A nanobody against the CoA-binding protein of Bradymonas sediminis

The target is the CoA-binding protein from Bradymonas sediminis: MNDAQITELLKKSKNVAVVGASTNPDKSSHKIPAYLLRSGFNIIPVHPKAEEIFGQRAYPSLQDIPVPVDIVDIFRPEPEIPDIAREAIAINAPVVWVQKGLKSQEAAQIAKDAGVTYFEDVCLGATVKRLGLGPDGDAK

The starting nanobody, numbered sequentially along its chain: QVQLQESGGGLVQAGGSLRLSCAASGSIIKYNDVTWYRQAPGKQREWVATMEFTGSPNYASSVEGRFTLSRDNAKNTVYLQMNSLKPEDTAVYYCNLERYGDEYWGQGTQVTVSS

A model of the two together, with the target as the first chain:
Amino acid sequence: MNDAQITELLKKSKNVAVVGASTNPDKSSHKIPAYLLRSGFNIIPVHPKAEEIFGQRAYPSLQDIPVPVDIVDIFRPEPEIPDIAREAIAINAPVVWVQKGLKSQEAAQIAKDAGVTYFEDVCLGATVKRLGLGPDGDAK
Amino acid sequence: QVQLQESGGGLVQAGGSLRLSCAASGSIIKYNDVTWYRQAPGKQREWVATMEFTGSPNYASSVEGRFTLSRDNAKNTVYLQMNSLKPEDTAVYYCNLERYGDEYWGQGTQVTVSS
């Protein structure tokens, strides 16, 4: 997808489920979702035990989320990513986004076969910022 | 069950170096963040550095440039190389691993830096 297509997709997206969200503010899996929240997305943390992260209600699984999910954003180790992609498909999420430093050929194929838009090895927060979709006062 | 064992602490003069090890049971370092914390007597536990499971290290500003994380996935071990040690680095150093929402802590290793 080119930048114009990604911009349109992100502008249409509201509900972002973050699988592997962290309660630790010093980790990327906390900082990036917090940035996305400030950018106007509804961030839905997925965490096996935490009830709240970044002031947002957290859920133990994707299946527990009571609203449609537009983007499943993944901060989990590569061996776990294919199963998370299957879970995203099962809840009818149209986009799977695998964060920077993470790749899965199997998950990419699962998403392709299901007609789901798939990104990997790219930071969603940096993409939002680069495309000018971030919060007020951020540099372009 | 996850078990963590720190080692490599000791007494060292200011300006010296130590290398701490955090060895985990099982092959889990590759898939989990490992964080070093330290606690000096009478002070709150302080974040020192995190080896994110992606292999990306992060450091507290007080140690950046002096401390270096590395890992050996085959040995299931994270290392903290501590150079240019100062008396204020004196603390018990703990490694921490979070897996599936549970936290695991080592017993800690004492680092003492004499002036």
């Amino acid at each position: 997808m080119n930048d114009a297509q990604i911009t349109e997709l992100l502008k249409k997206s509201k509900n972002v489920a973050v699988v592997g969200a962290s309660t630790n503010p010093d980790k990327s899996s906390h900082k990036i979702p917090a940035y996305l929240l400030r950018s106007g997305f509804n961030i839905i943390p997925v965490h096996p035990k935490a009830e709240e992260i970044f002031g947002q209600r957290a859920y133990p699984s994707l299946q527990d989320i009571p609203v449609p999910v537009d983007i499943v954003d993944i901060f989990r180790p590569e061996p776990e990513i294919p199963d998370i992609a299957r879970e995203a498909i099962a809840i009818n999420a149209p986009v799977v986004w695998v964060q920077k430093g993470l790749k899965s050929q199997e998950a990419a194929q699962i998403a392709k076969d299901a007609g789901v838009t798939y990104f990997e090895d790219v930071c969603l927060g940096a993409t939002v910022k680069r495309l000018g979709l971030g919060p007020d006062g951020d540099a372009k | 069950q996850v078990q963590l064992q720190e080692s490599g602490g000791g007494l060292v003069q200011a300006g010296g170096s130590l290398r701490l090890s955090c060895a985990a049971s099982g092959s889990i370092i590759k898939y989990n963040d490992v964080t070093w914390y330290r606690q000096a007597p009478g002070k709150q536990r302080e974040w020192v550095a995190t080896m994110e499971f992606t292999g990306s290290p992060n450091y507290a500003s007080s140690v950046e440039g002096r401390f270096t994380l590395s890992r050996d996935n085959a040995k299931n071990t994270v290392y903290l190389q501590m150079n240019s040690l100062k008396p204020e680095d004196t603390a018990v150093y703990y490694c921490n691993l979070e897996r599936y929402g549970d936290e695991y802590w080592g017993q800690g290793t004492q680092v003492t830096v004499s002036s």

All structures and effects of sequence changes described here are computed, not measured.

G101A and D102L on the target: probable impairment. In the starting design, our first template, CDR3 residue Gly101 grazes the target's His47, Pro48 and Lys49, while Asp102 forms a salt bridge with Lys49. Leucine cannot keep that bridge, and alanine restricts a flexible backbone. The mutant has no reliable pose to show which matters, and the template stays.

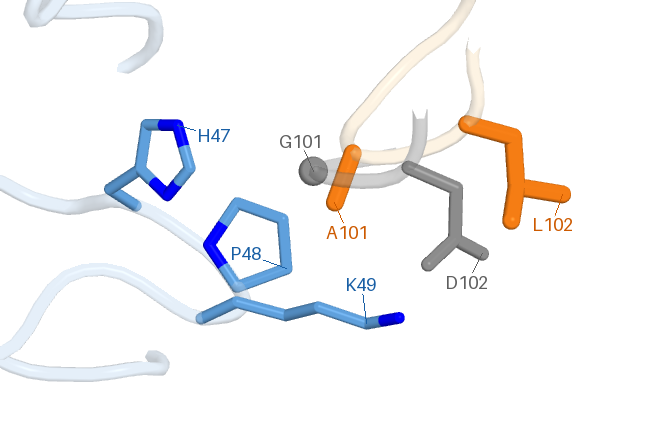
G101A and D102L beside target His47, Pro48 and Lys49, with old side chains gray, new ones orange and target residues blue. Here and below, any dashes link polar atoms that lie close in one sampled model; the text counts only contacts that most of the models share.

Predicted affinity following F53H and Y100R turns out higher. In CDR2, Phe53 packs against the target's Phe75, Arg76, Pro77 and Leu102; histidine keeps a ring against Pro77 and adds a hydrogen bond to the Phe75 backbone. In CDR3, the lightly touching Tyr100 becomes an arginine that pairs with target Glu80, though near the like charge of Arg76. Either polar contact could explain the gain. This mutant becomes the template.

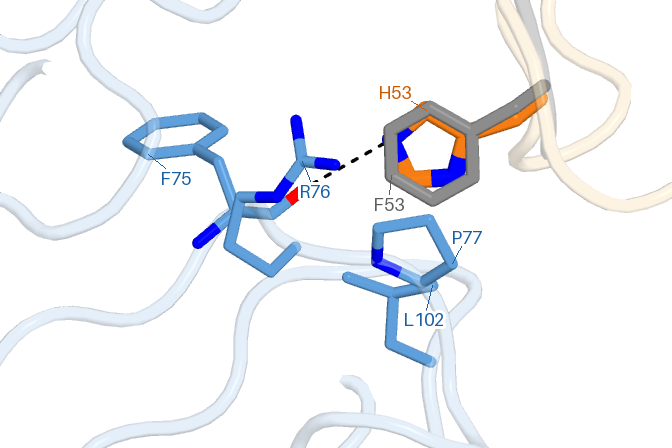
F53H with target Phe75, Arg76, Pro77 and Leu102.

A double tryptophan substitution in the binder, D33W and T54W, greatly weakens predicted binding. Asp33 in CDR1 lies against target Lys27 and forms a salt bridge with it, and Thr54 in CDR2 rests on target Gly101 and Leu102. The edits remove a charge partner and may crowd both sites. No dependable complex emerges.

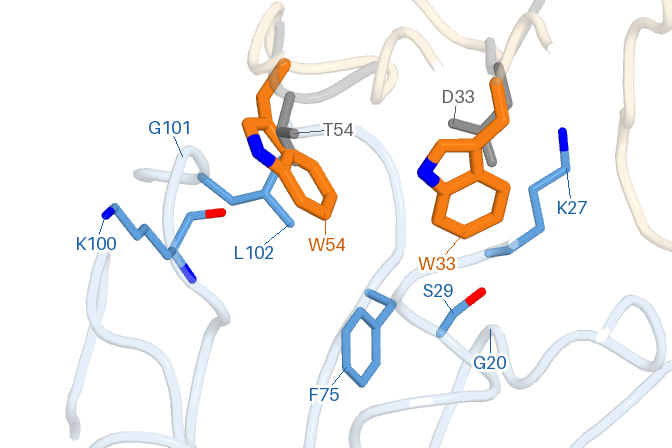
D33W and T54W near target Lys27, Gly101 and Leu102.

Looking at D33F and T54Y, the predicted binding verdict is strongly unfavorable. Smaller rings at the same sites still leave the pose uncertain. An aromatic face can attract a lysine, but here it may be a poor replacement for the carboxylate facing target Lys27, and tyrosine remains much bulkier than threonine.

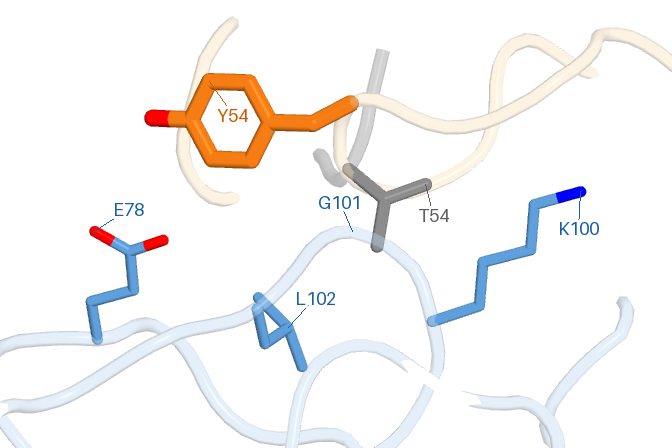
T54Y near target Lys100, Gly101 and Leu102.

Y31N and E52D on the target: probable severe impairment. The binder's Tyr31, in CDR1, packs on target Pro77 and Pro79, a typical pairing of aromatic and proline rings that asparagine cannot reproduce. Glu52, in CDR2, hydrogen-bonds to both the side chain and backbone of target Ser28. Aspartate keeps the charge but may fall short. The mutant cannot be placed with confidence.

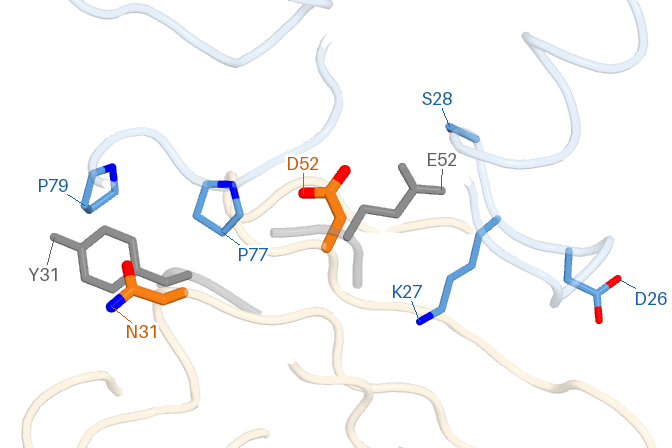
Y31N and E52D with target Ser28, Pro77 and Pro79.

Modelled affinity following D33G, T54N, R100L and G101L turns out much lower. The binder gives up the charges that pair with target Lys27 and Glu80, while larger side chains arrive beside target Leu102 and Pro48. Losing these salt bridges is a plausible cause, but four edits and an unresolved pose leave the blame undivided.

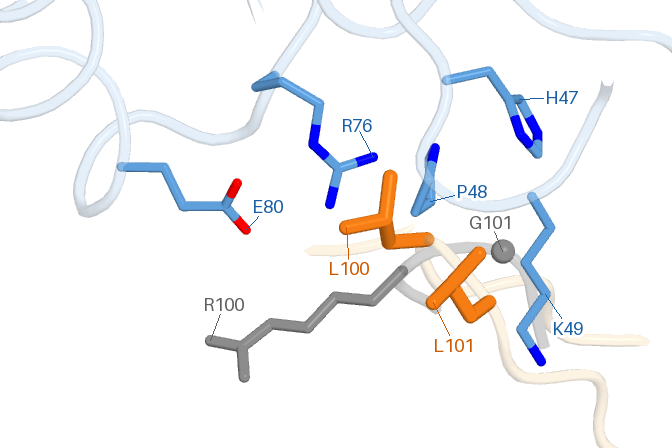
R100L and G101L laid onto the template's pose, near target His47, Pro48, Arg76 and Glu80.

A pair of CDR3 edits in the binder, R100Y and D102E, sharply weakens expected binding. Restoring tyrosine removes the salt bridge to target Glu80, while glutamate lengthens the acid facing target Lys49. No trustworthy pose results. Since His53 is still present, the loss hints that Arg100 matters, although the longer acid could also be responsible.

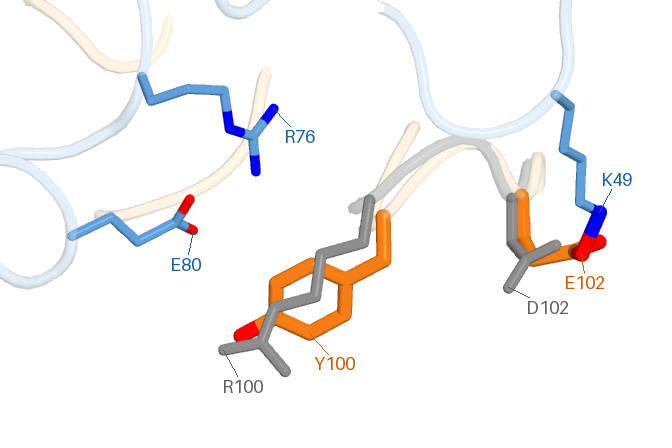
R100Y and D102E with target Lys49, Arg76 and Glu80.

For Y31Q and E52I, the computed verdict is heavily unfavorable. Glutamine offers no ring to the target's prolines, and isoleucine's side chain cannot accept hydrogen bonds from target Ser28. The pose is again indeterminate, and the same two binder positions change together, so their contributions remain entangled.

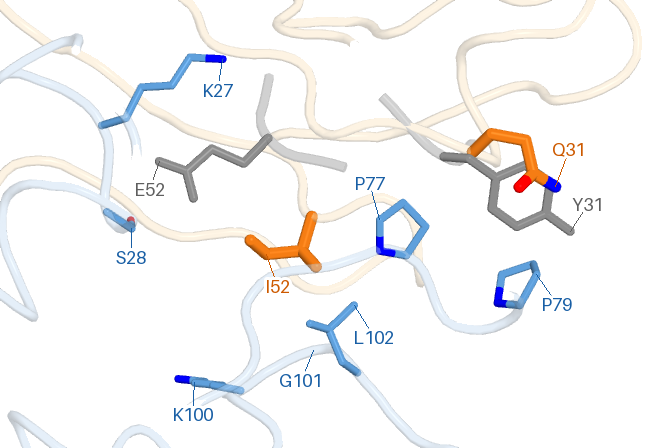
E52I and Y31Q near target Ser28, Pro77 and Pro79.

E52D and E98S on the target: probably a large impairment. Binder Tyr31 is now intact, but the acid at target Ser28 is shortened and CDR3 loses Glu98, which joins Asp33 in pairing with target Lys27. With no credible pose, one can only infer that this target loop needs acids of sufficient reach, Lys27's full set of partners, or both.

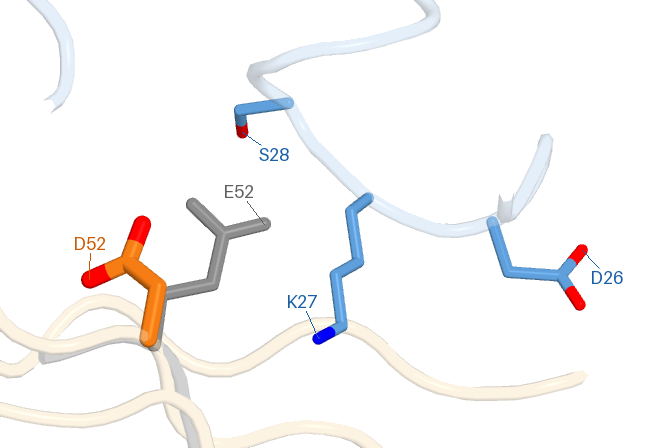
E52D laid onto the template's pose, beside target Asp26, Lys27 and Ser28.

Affinity following D33T, T35S, R100F and G101E is predicted to be far lower. Neutral residues replace the partners of target Lys27 and Glu80 at binder positions 33 and 100. Thr35, which only brushes Lys27, shrinks, and a new acid appears near target His47, Pro48 and Lys49. If that acid offers any compensation, it is too little to define a complex.

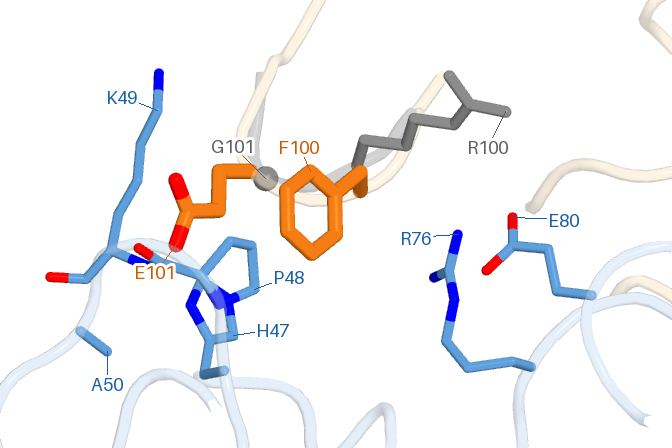
R100F and G101E laid onto the template's pose, near target His47, Lys49, Arg76 and Glu80.

A CDR2 and CDR3 combination in the binder, T54S and G101Y, greatly strengthens predicted binding. Serine keeps threonine's packing on target Gly101 and Leu102. Where the binder's glycine made only glancing contact, tyrosine packs against target His47, Pro48 and Arg76, all good partners for an aromatic ring. Binder His53 also gains packing on Arg76, while Tyr31 leaves Pro77. The new ring is the likelier cause, though it is not tested alone. Both edits enter the template.

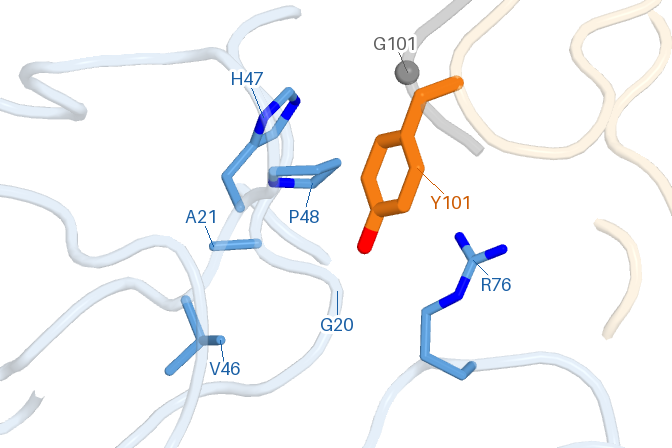
G101Y with target His47, Pro48 and Arg76.

Looking at D33T and S54P, the modelled verdict is strongly unfavorable. Threonine is near aspartate in size but has no charge for target Lys27. Proline removes a hydroxyl and constrains the CDR2 backbone next to target Gly101 and Leu102. Even with binder Tyr101 present, the pose becomes unreliable.

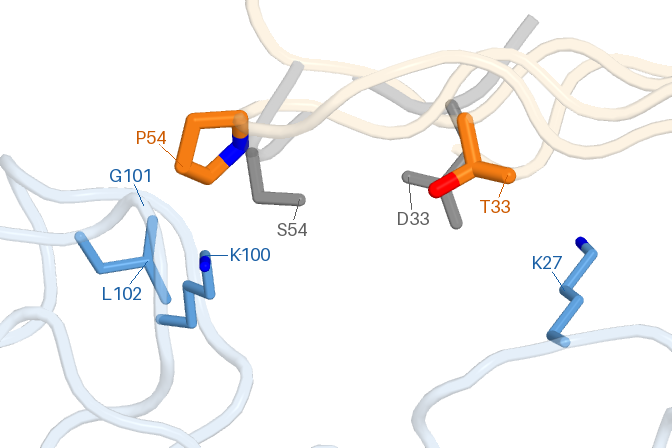
S54P and D33T near target Lys27, Gly101 and Leu102.

D33W, N58S, Y101L and D102L on the target: probable major impairment. The binder loses acids facing target Lys27 and Lys49, along with the ring against His47, Pro48 and Arg76. Asn58 in CDR2, which skims target Asp26 and Ser28, is shortened too. No clear binding arrangement survives, and several of these losses could account for that.

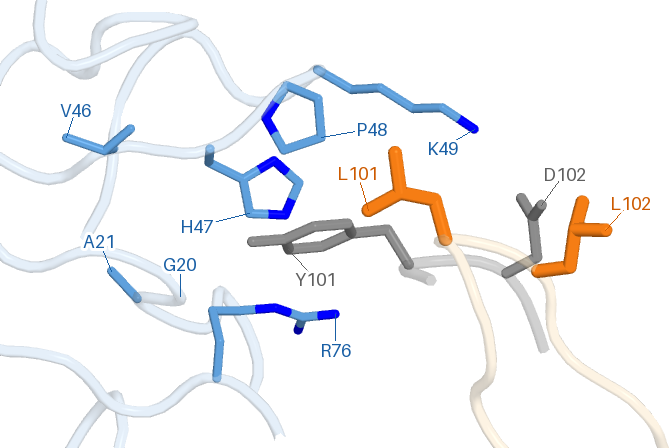
Y101L and D102L laid onto the template's pose, with target His47, Pro48, Lys49 and Arg76.

Expected affinity following E52A and Y101L turns out much lower. Alanine gives up the side-chain hydrogen bonds to target Ser28. Leucine is hydrophobic but lacks the flat face that tyrosine presents to target His47, Pro48 and Arg76. The pose is doubtful, and either loss might suffice.

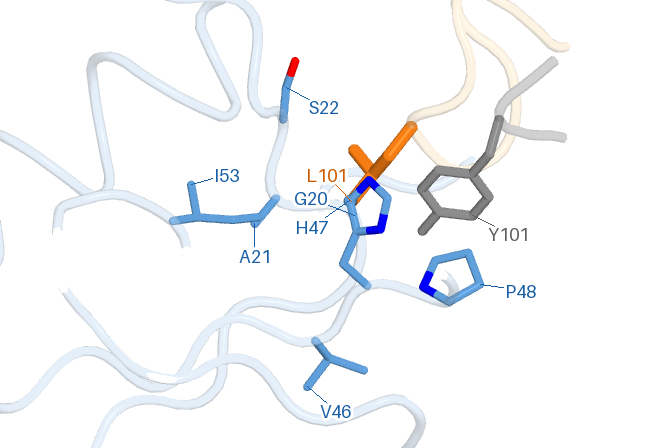
Y101L near target Val46, His47 and Pro48.

Introducing charges into the binder with Y31R and T35D markedly weakens computed binding. Arginine replaces the ring on target Pro79, and aspartate replaces a marginal contact with target Lys27. The added acid might seem complementary, but it could crowd the like charges of binder Asp33 and Glu98. No settled pose is available to check this.

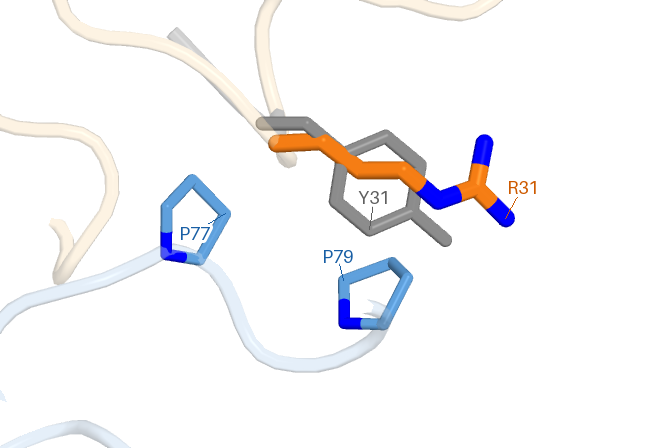
Y31R beside target Pro77 and Pro79.

For S56A, P57K, R99K and D102V, the predicted verdict is favorable. Binder positions 56 and 57 in CDR2 and 99 in CDR3 have no stable target contact beforehand, and afterward only Ala56 grazes target Ser28. Valine abandons the salt bridge to target Lys49, which is evidently dispensable here. The gains appear elsewhere: binder Glu52 packs on target Lys27, and Asn58 hydrogen-bonds to target Lys31. A subtle shift of CDR2 is possible, but the edited residues' own contacts do not explain the result. All four edits join the template.

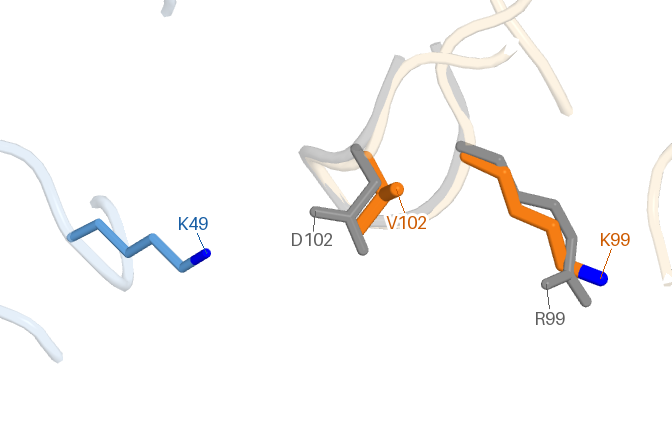
D102V and R99K, with target Lys49.

S54D and N58Y on the target: probable severe impairment. Aspartate puts a charge against the nonpolar target residues Gly101 and Leu102, and tyrosine replaces the amide that hydrogen-bonds to target Lys31 with a bulky ring. The mutant finds no convincing pose, and the template stays.

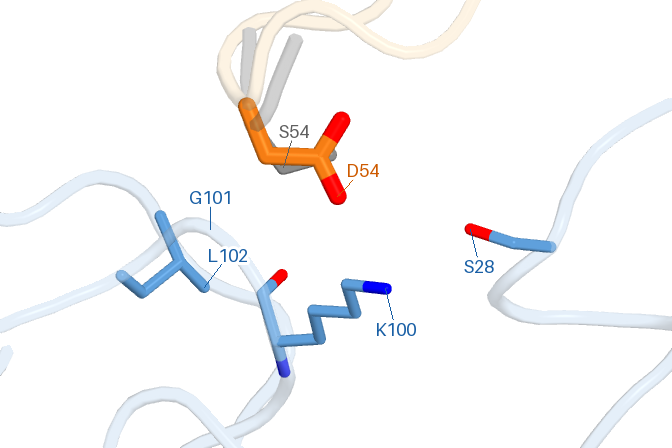
S54D near target Ser28, Lys100, Gly101 and Leu102.

The best design overall carries F53H, T54S, S56A, P57K, R99K, Y100R, G101Y and D102V. Its interface is confidently modelled, and it is predicted to bind far better than the starting nanobody.

Its sequence is: QVQLQESGGGLVQAGGSLRLSCAASGSIIKYNDVTWYRQAPGKQREWVATMEHSGAKNYASSVEGRFTLSRDNAKNTVYLQMNSLKPEDTAVYYCNLEKRYVEYWGQGTQVTVSS

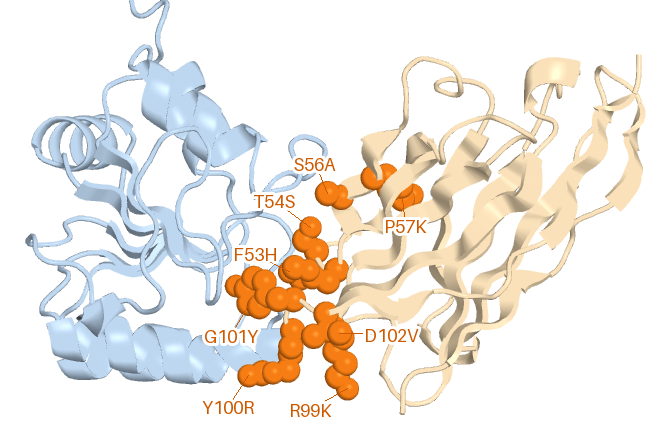
The final complex, with the target pale blue, the binder pale orange and side chains that differ from the start as orange spheres.

The predictions favor a binder that meets the target's Asp26 to Ser28 loop with acids: Asp33 and Glu98 for Lys27, and the full length of Glu52 for Ser28. Alongside them, framework Trp47 packs on target Asp26, and Asn58 offers an amide to target Lys31. They also favor rings on the target's proline-containing surfaces, with Tyr31 on Pro79, Tyr101 against His47, Pro48 and Arg76, and His53 against Arg76, Pro77 and Leu102, where it can also hydrogen-bond to the Phe75 backbone. Binder position 100 suits an arginine that reaches target Glu80, and position 54 a small serine or threonine.

The predictions disfavor removing or shortening those acids, replacing either tyrosine with a nonaromatic residue, and putting bulk, charge or proline at position 54. A salt bridge from position 102 to target Lys49 appears optional. Because every mutant combines edits, these preferences are inferences from recurring patterns, and none rests on an isolated substitution.